Interviewer: The target is a DUF2087 domain-containing protein from Bacillota.

Target sequence: MDKRYVATMEEQEKVLRTFFKKGADGPIETFPSKEKRKLIILQHIITRFDQTKNYTEKEVNDVLKRIYRDFAIIRRYLIDYGFMKRNKDGSKYWVNV

Starting nanobody sequence: QVQLQESGGGLVQAGGSLRLSCAASGNNFIIFGAGWYRQAPGKERELVAGILRNGTTNYADSVKGRFTISRDNAKNTVYLQMNSLKPEDTAVYYCAVLAVDLDGGPGPYQYWGQGTQVTVSS

The predicted pose of the binder on its target:
């Protein structure tokens, strides 16, 4: 039975500094393997998106390309962890709030 | 479990103001994001305002400059200040949050309120 991990604000800031070495608006070179760190990174990445906008997959990719070279895995994680949703044919993505 | 209670809806004249509140309750949870949606009869539900954990806000074009979303983290409450109301703002307004229940199973999950009616008469 998996426990959900929630970090203190201090722990979250430390993880963000560790991975976003060129600043909070910059890229990352590695993506964490631990679930807690994934959640911290993903909830920060989602702030690059407008919560009121529908995106095409290409538009989502264009945002994520600036963050990580393997942007497709980030897009998958945003969906799988529930930070974004998409319709069945993938024509429309949006932030889940 | 996280439960949401909306309040502040009602009947108001065009040009008037209302303030909606959404109080989140439960044990041991963290909110990653929140939003106010609305659904008018015969229309799809739409997000009108969102606020993320870092404070970033976004608004639908139809409400920009008139509506303001805010939050009070100490009270786990999200607000929607609605000014210069128009008849076309008439809808049921729903609060939603993306949250992790620290005592529950995996997440995050989206939680919804029951909705509050806003009616703007001309």
């Amino acid at each position: 039975m998996d426990k959900r991990y929630v970090a203190t604000m201090e722990e979250q800031e430390k993880v963000l500094r560790t991975f976003f070495k060129k600043g909070a608006d910059g890229p990352i070179e590695t993506f964490p393997s631990k679930e807690k760190r994934k959640l911290i990174i993903l909830q920060h990445i989602i702030t690059r998106f407008d919560q009121t906008k529908n995106y095409t997959e290409k538009e989502v990719n264009d945002v994520l390309k600036r963050i990580y070279r393997d942007f497709a895995i980030i897009r998958r994680y945003l969906i799988d962890y529930g930070f974004m949703k998409r319709n069945k044919d993938g024509s429309k993505y949006w932030v889940n709030v | 479990q996280v439960q949401l209670q909306e309040s502040g809806g009602g009947l108001v004249q065009a040009g008037g103001s209302l303030r909606l509140s959404c109080a989140a309750s439960g044990n041991n949870f963290i909110i990653f994001g929140a939003g106010w949606y609305r659904q008018a009869p015969g229309k799809e539900r739409e997000l009108v305002a969102g606020i993320l954990r870092n404070g970033t806000t976004n608004y639908a074009d139809s409400v920009k400059g008139r509506f303001t979303i805010s939050r009070d983290n100490a009270k786990n409450t999200v607000y929607l200040q609605m000014n210069s109301l128009k008849p076309e703002d008439t809808a049921v307004y729903y609060c939603a949050v993306l949250a992790v229940d620290l005592d529950g199973g995996p997440g995050p999950y989206q939680y919804w309120g029951q909705g509050t009616q806003v009616t703007v008469s001309s």

All structures and binding outcomes here are computed, not measured.

Numbering the nanobody sequentially, would F32V/N58T/G105R bind less well than the starting design?

Designer: Yes, far less well, by prediction. Originally, F32 lies against target Q43, while N58 touches target D50 and Q51 and hydrogen-bonds to Q51's backbone. Shortening both may forfeit these contacts, but the variant has no reliable pose to check.

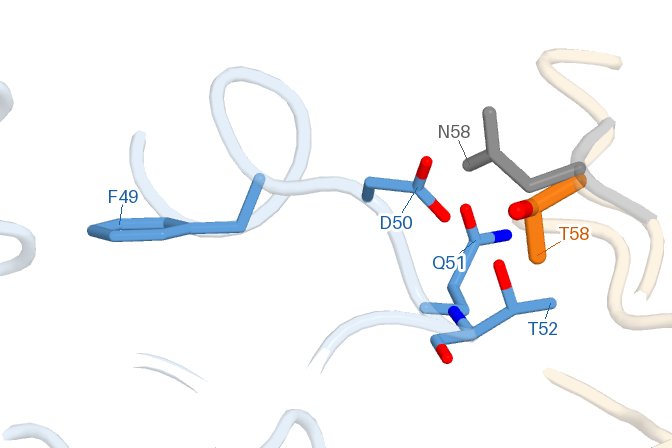
N58T overlaid on the parent pose near target D50 and Q51, with old side chains gray, new ones orange and target residues blue. These views use one predicted model apiece and draw its polar contacts as dashes; some don't hold up in repeat predictions, and the text doesn't count them.

Interviewer: What is the expected outcome of N54D/P106L?

Designer: Binding is likely much impaired, with no dependable pose. In the parent sequence, N54 rests on target T47 and P106 makes no lasting contact, which leaves the loss unexplained.

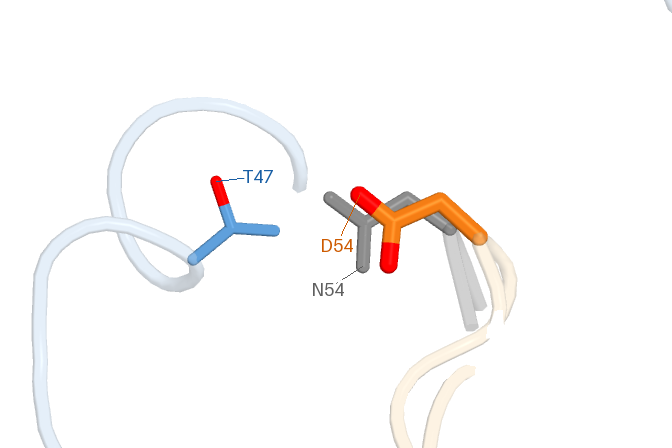
N54D overlaid on the parent pose beside target T47.

Interviewer: Should G33A/P108L/Q110N keep, gain or lose binding?

Designer: It is predicted to lose heavily. P108 contacts target F83, and Q110 hydrogen-bonds to target K85, N96 and the V97 backbone. The variant cannot be placed confidently, so no single replacement takes the blame.

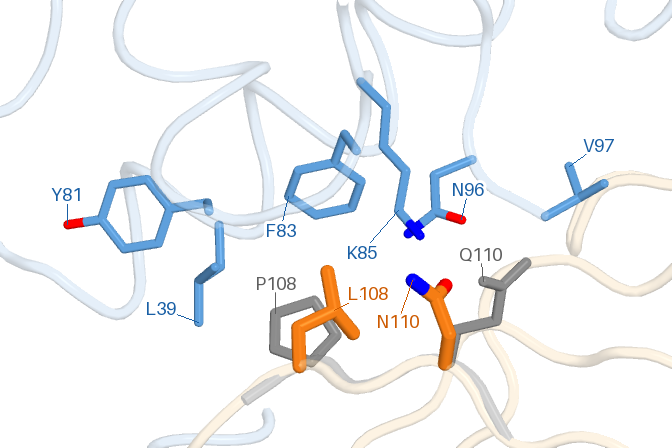
Q110N and P108L overlaid on the parent pose near target F83, K85 and N96.

Interviewer: Would A34N/P108I bind less well than the parent sequence?

Designer: Yes, the predicted drop is large. A34 grazes target V97, and P108 meets target F83. Polar asparagine may suit that greasy valine poorly, though the new pose is too uncertain to tell.

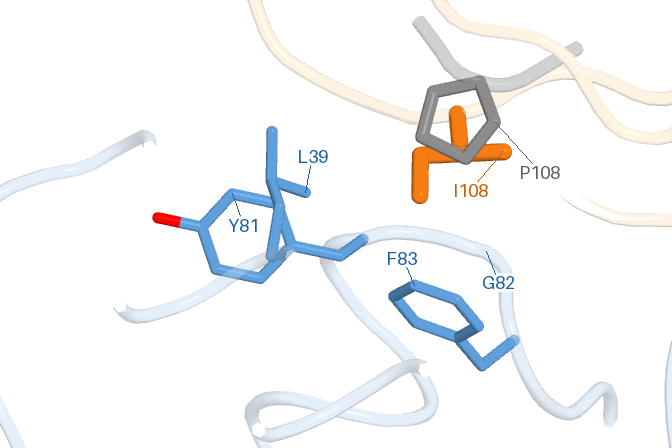
P108I near target Y81, G82 and F83.

Interviewer: What is the forecast for A34F/L98Y/D101Y?

Designer: Likely far weaker binding, without a credible pose. L98 sits against target F83 and V97, with A34 also near V97. Aromatic rings at both positions could overcrowd that patch.

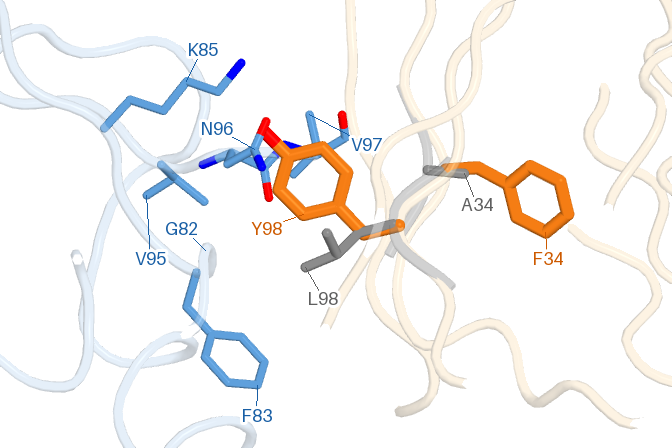
L98Y and A34F overlaid on the parent pose near target F83 and V97.

Interviewer: Does I30R/L52F/P106L keep, gain or lose binding?

Designer: It is predicted to gain greatly, and becomes the parent sequence. In CDR2, F52 retains leucine's contacts with target I46, T47 and Q51 and also reaches V95, plausibly because its ring covers more surface. R30 trades packing on target V6 for a hydrogen bond to the target's A7 backbone, while L106 only brushes the target's N-terminus. The replacements share the credit.

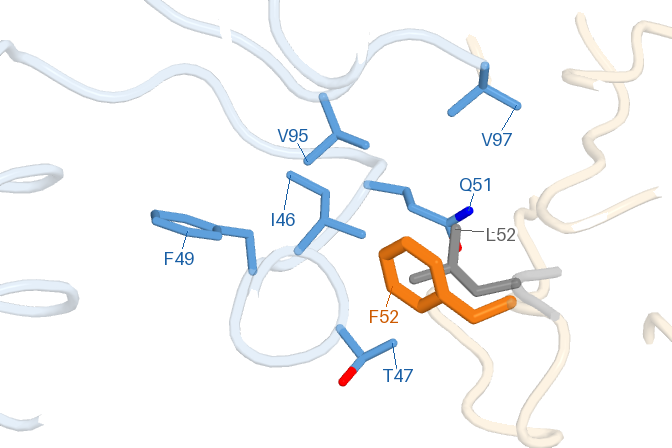
L52F among target I46, T47, Q51 and V95.

Interviewer: Would G50Y/L102M/G104A bind less well?

Designer: Yes, far less well in the prediction, with no settled pose. L102 contacts target V6, and the glycines skim target Q51 and R4. There may be no room for tyrosine at binder position 50.

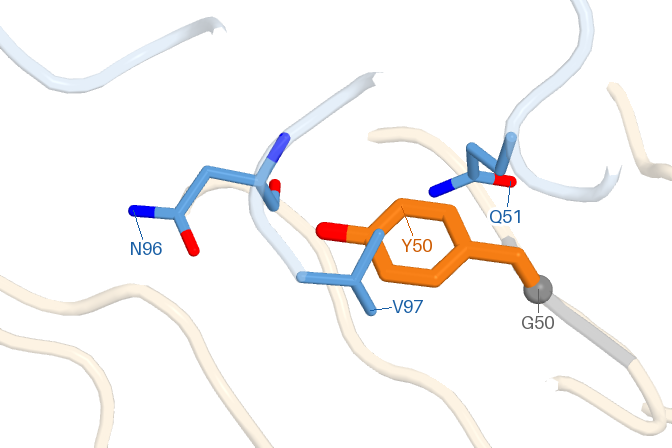
G50Y overlaid on the parent pose near target Q51 and V97.

Interviewer: What is expected of G33I/Q110N?

Designer: Binding is likely improved, and both replacements carry forward. I33 supplies a hydrophobic contact with target V97 where glycine had none. The shorter N110 gives up glutamine's packing and backbone hydrogen bond at V97, bonding to target N96 instead. Binder L98 also regains contact with target F83.

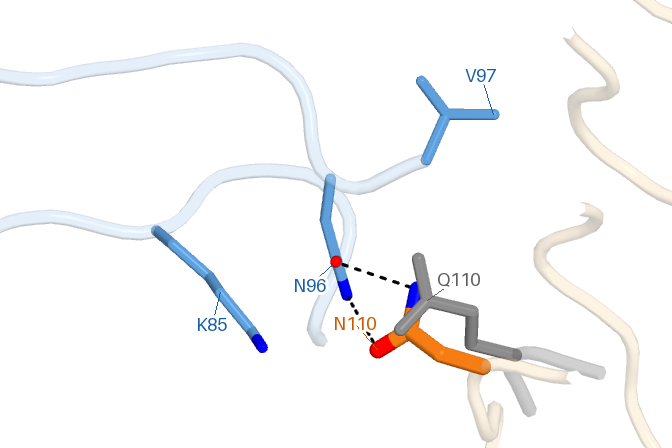
Q110N beside target K85, N96 and V97.

Interviewer: Should F32Y/I51Y/L98Y keep, gain or lose binding?

Designer: Expect a large loss, and no trustworthy pose. F32 touches target Y5, Q43 and F83, while L98 touches target F83 and N96. Both failed variants containing L98Y hint at limited space there, though neither isolates it.

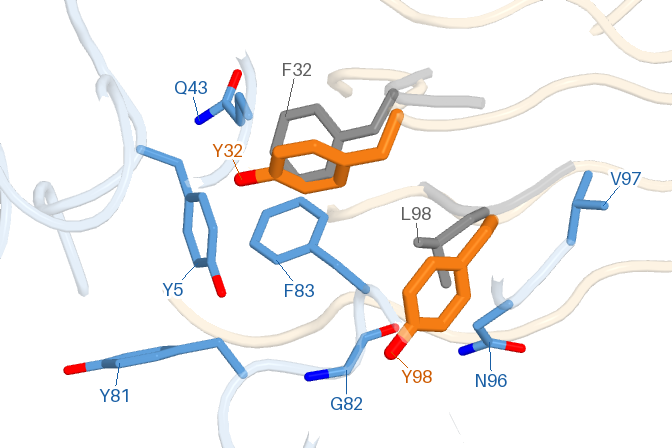
F32Y and L98Y overlaid on the parent pose near target Q43, F83 and N96.

Interviewer: Would T56K/P108L bind less well?

Designer: No, it is predicted to bind about as well, so the parent sequence stays. Where threonine barely reached target T47, the longer K56 lies against it and hydrogen-bonds to its backbone. Binder position 108 shifts from target G82 to F83. However, binder R30, F32 and V100 lose contacts with target Y5, perhaps cancelling those gains.

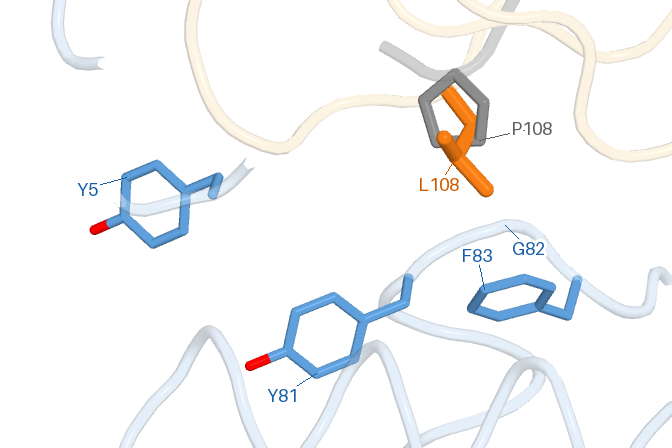
P108L near target Y5, G82 and F83.

Interviewer: What is the forecast for F32L/T56K/P108L?

Designer: Likely improved binding, and this becomes the parent sequence. K56 again bonds to target T47. L32 keeps target Q43 and F83 while releasing Y5, and L108 now spans target Y81, G82 and F83. Binder L106 also reaches target L39. Only F32L separates this from the previous trial, so it makes the difference in this setting, perhaps by letting CDR3 settle closer.

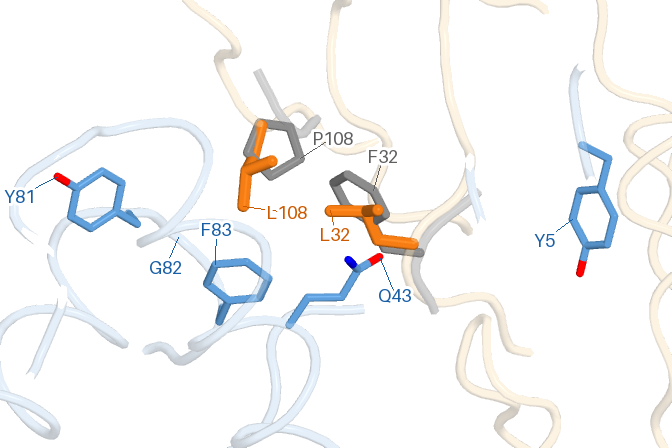
P108L and F32L near target Q43, Y81 and F83.

Interviewer: Does Y59F/L108Y/N110M keep, gain or lose binding?

Designer: It is expected to lose a great deal. Y108 hydrogen-bonds to target Q43 and contacts L39 and F83, but abandons Y81 and G82. M110 swaps the hydrogen bond to target N96 for packing, and binder L32 loses target F83. The new contacts apparently fail to compensate.

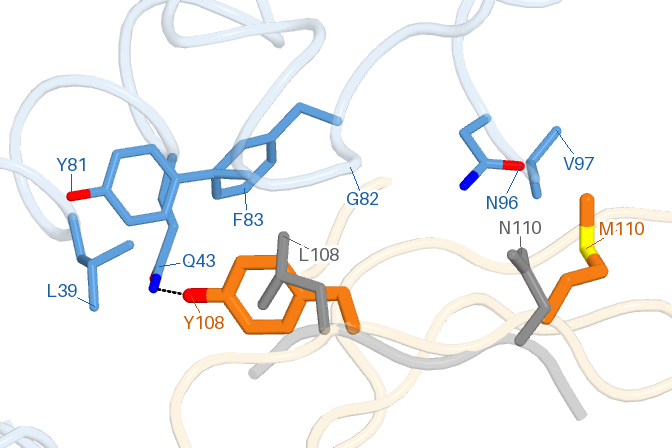
L108Y and N110M near target Q43, F83 and N96.

Interviewer: Would R53G/L108N/N110D bind less well?

Designer: Yes, it is predicted to be weaker. G53 loses a faint contact with target Q43. N108 exchanges leucine's packing for a hydrogen bond to the target's Y81 backbone, and D110 leaves target N96 for a salt bridge with K85. These polar links may not repay the lost hydrophobic cover.

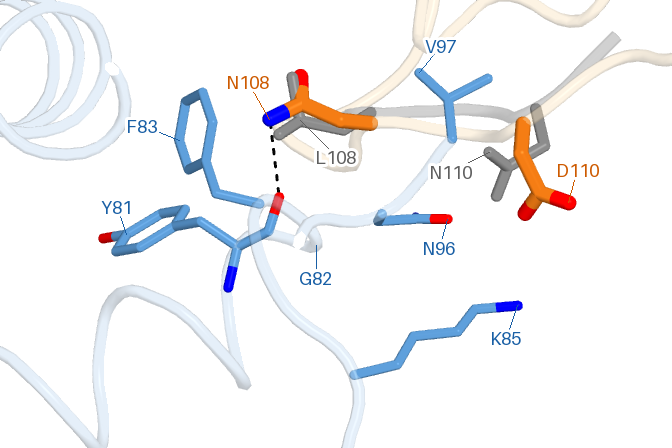
L108N and N110D near target Y81, F83 and K85.

Interviewer: What is expected of G35E/Y59K/L108R?

Designer: Binding is likely severely impaired, and the pose is unresolved. G35 lies near target V97 and L108 covers target Y81 through F83, so burying charges there could be costly.

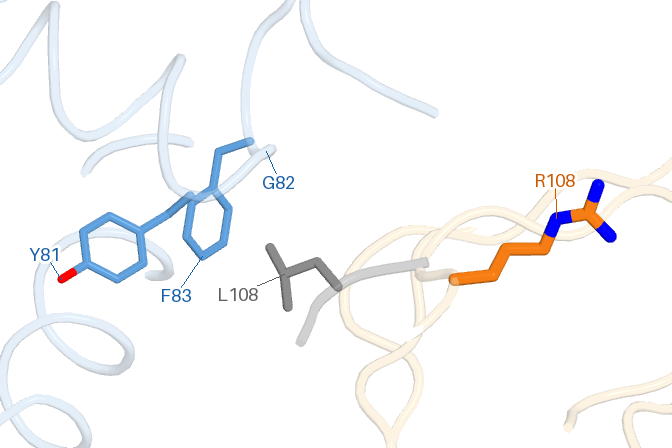
L108R overlaid on the parent pose beside target Y81, G82 and F83.

Interviewer: Should N54D/G105P keep, gain or lose binding?

Designer: It is likely to keep it, and the parent sequence stands. Binder position 54 only grazes target T47 either way, and 105 has no stable contact. N54D thus seems tolerable here, despite appearing in an earlier failure.

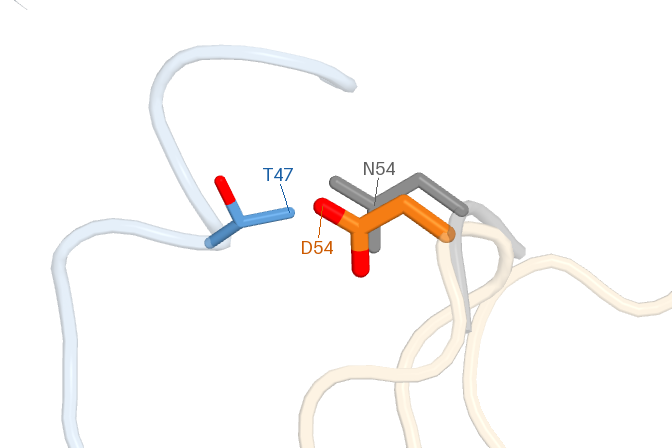
N54D beside target T47.

Interviewer: Would A34F/G50Y bind less well?

Designer: Yes, much less well by prediction, with no convincing pose. These small residues sit near target V97 and Q51, respectively. Every variant enlarging either has fared badly so far, suggesting tight space, although neither replacement appears alone.

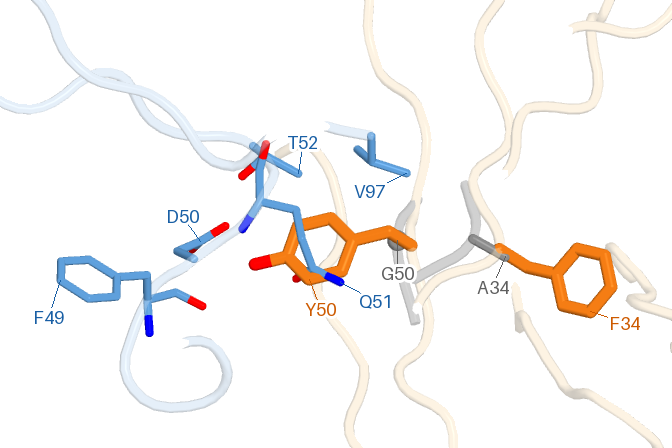
G50Y and A34F overlaid on the parent pose near target Q51 and V97.

Interviewer: What is the forecast for L32Y/G50D/L106N?

Designer: Likely far weaker binding, in a different pose. Binder position 32 leaves target Q43 and F83 to hydrogen-bond with H44. Position 106 moves from target L39 to G23 and A24, and D50 lies near target A7 and Q12, away from Q51. The added polarity may disfavor the original fit.

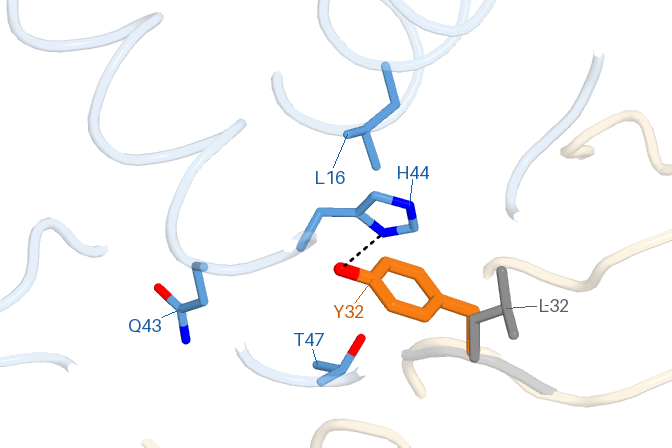
L32Y near target Q43 and H44, with the parent overlaid on the new pose.

Interviewer: Which design is best overall?

Designer: The one carrying I30R/F32L/G33I/L52F/T56K/P106L/P108L/Q110N, predicted to bind far better than the start, with a confidently modelled interface.

Final sequence: QVQLQESGGGLVQAGGSLRLSCAASGNNFRILIAGWYRQAPGKERELVAGIFRNGKTNYADSVKGRFTISRDNAKNTVYLQMNSLKPEDTAVYYCAVLAVDLDGGLGLYNYWGQGTQVTVSS

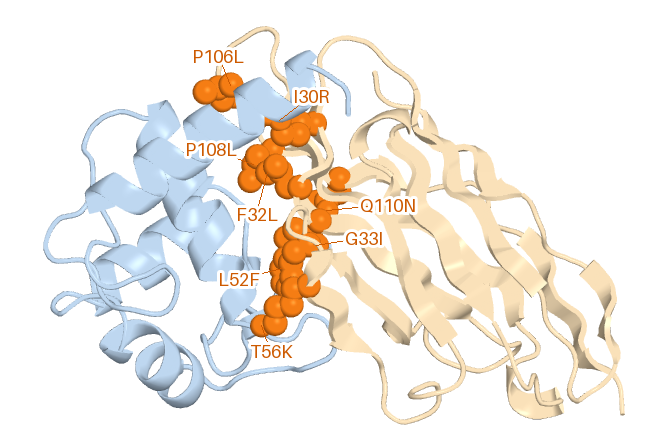
The final complex, with the target pale blue, the binder pale orange and replaced side chains as orange spheres.

Interviewer: What does this target want from a binder?

Designer: The predictions favor hydrophobic cover with a few well-placed hydrogen bonds. Binder leucines at 32, 98 and 108 surround target F83, and L106 meets target L39. Binder I33 and F52 cover target I46, while I33 and framework residues Y37 and L47 engage target V97. At the polar sites, binder K56 and N58 bond to the backbones of target T47 and Q51, and N110 bonds to target N96.

They favor keeping binder positions 34, 35 and 50 small, and avoiding tyrosine at 32 or 98 and polar or charged side chains at 108. Those cautions rest on combined replacements, and context matters: P106L, P108L and Q110N each appear both in a failed variant and in the best design.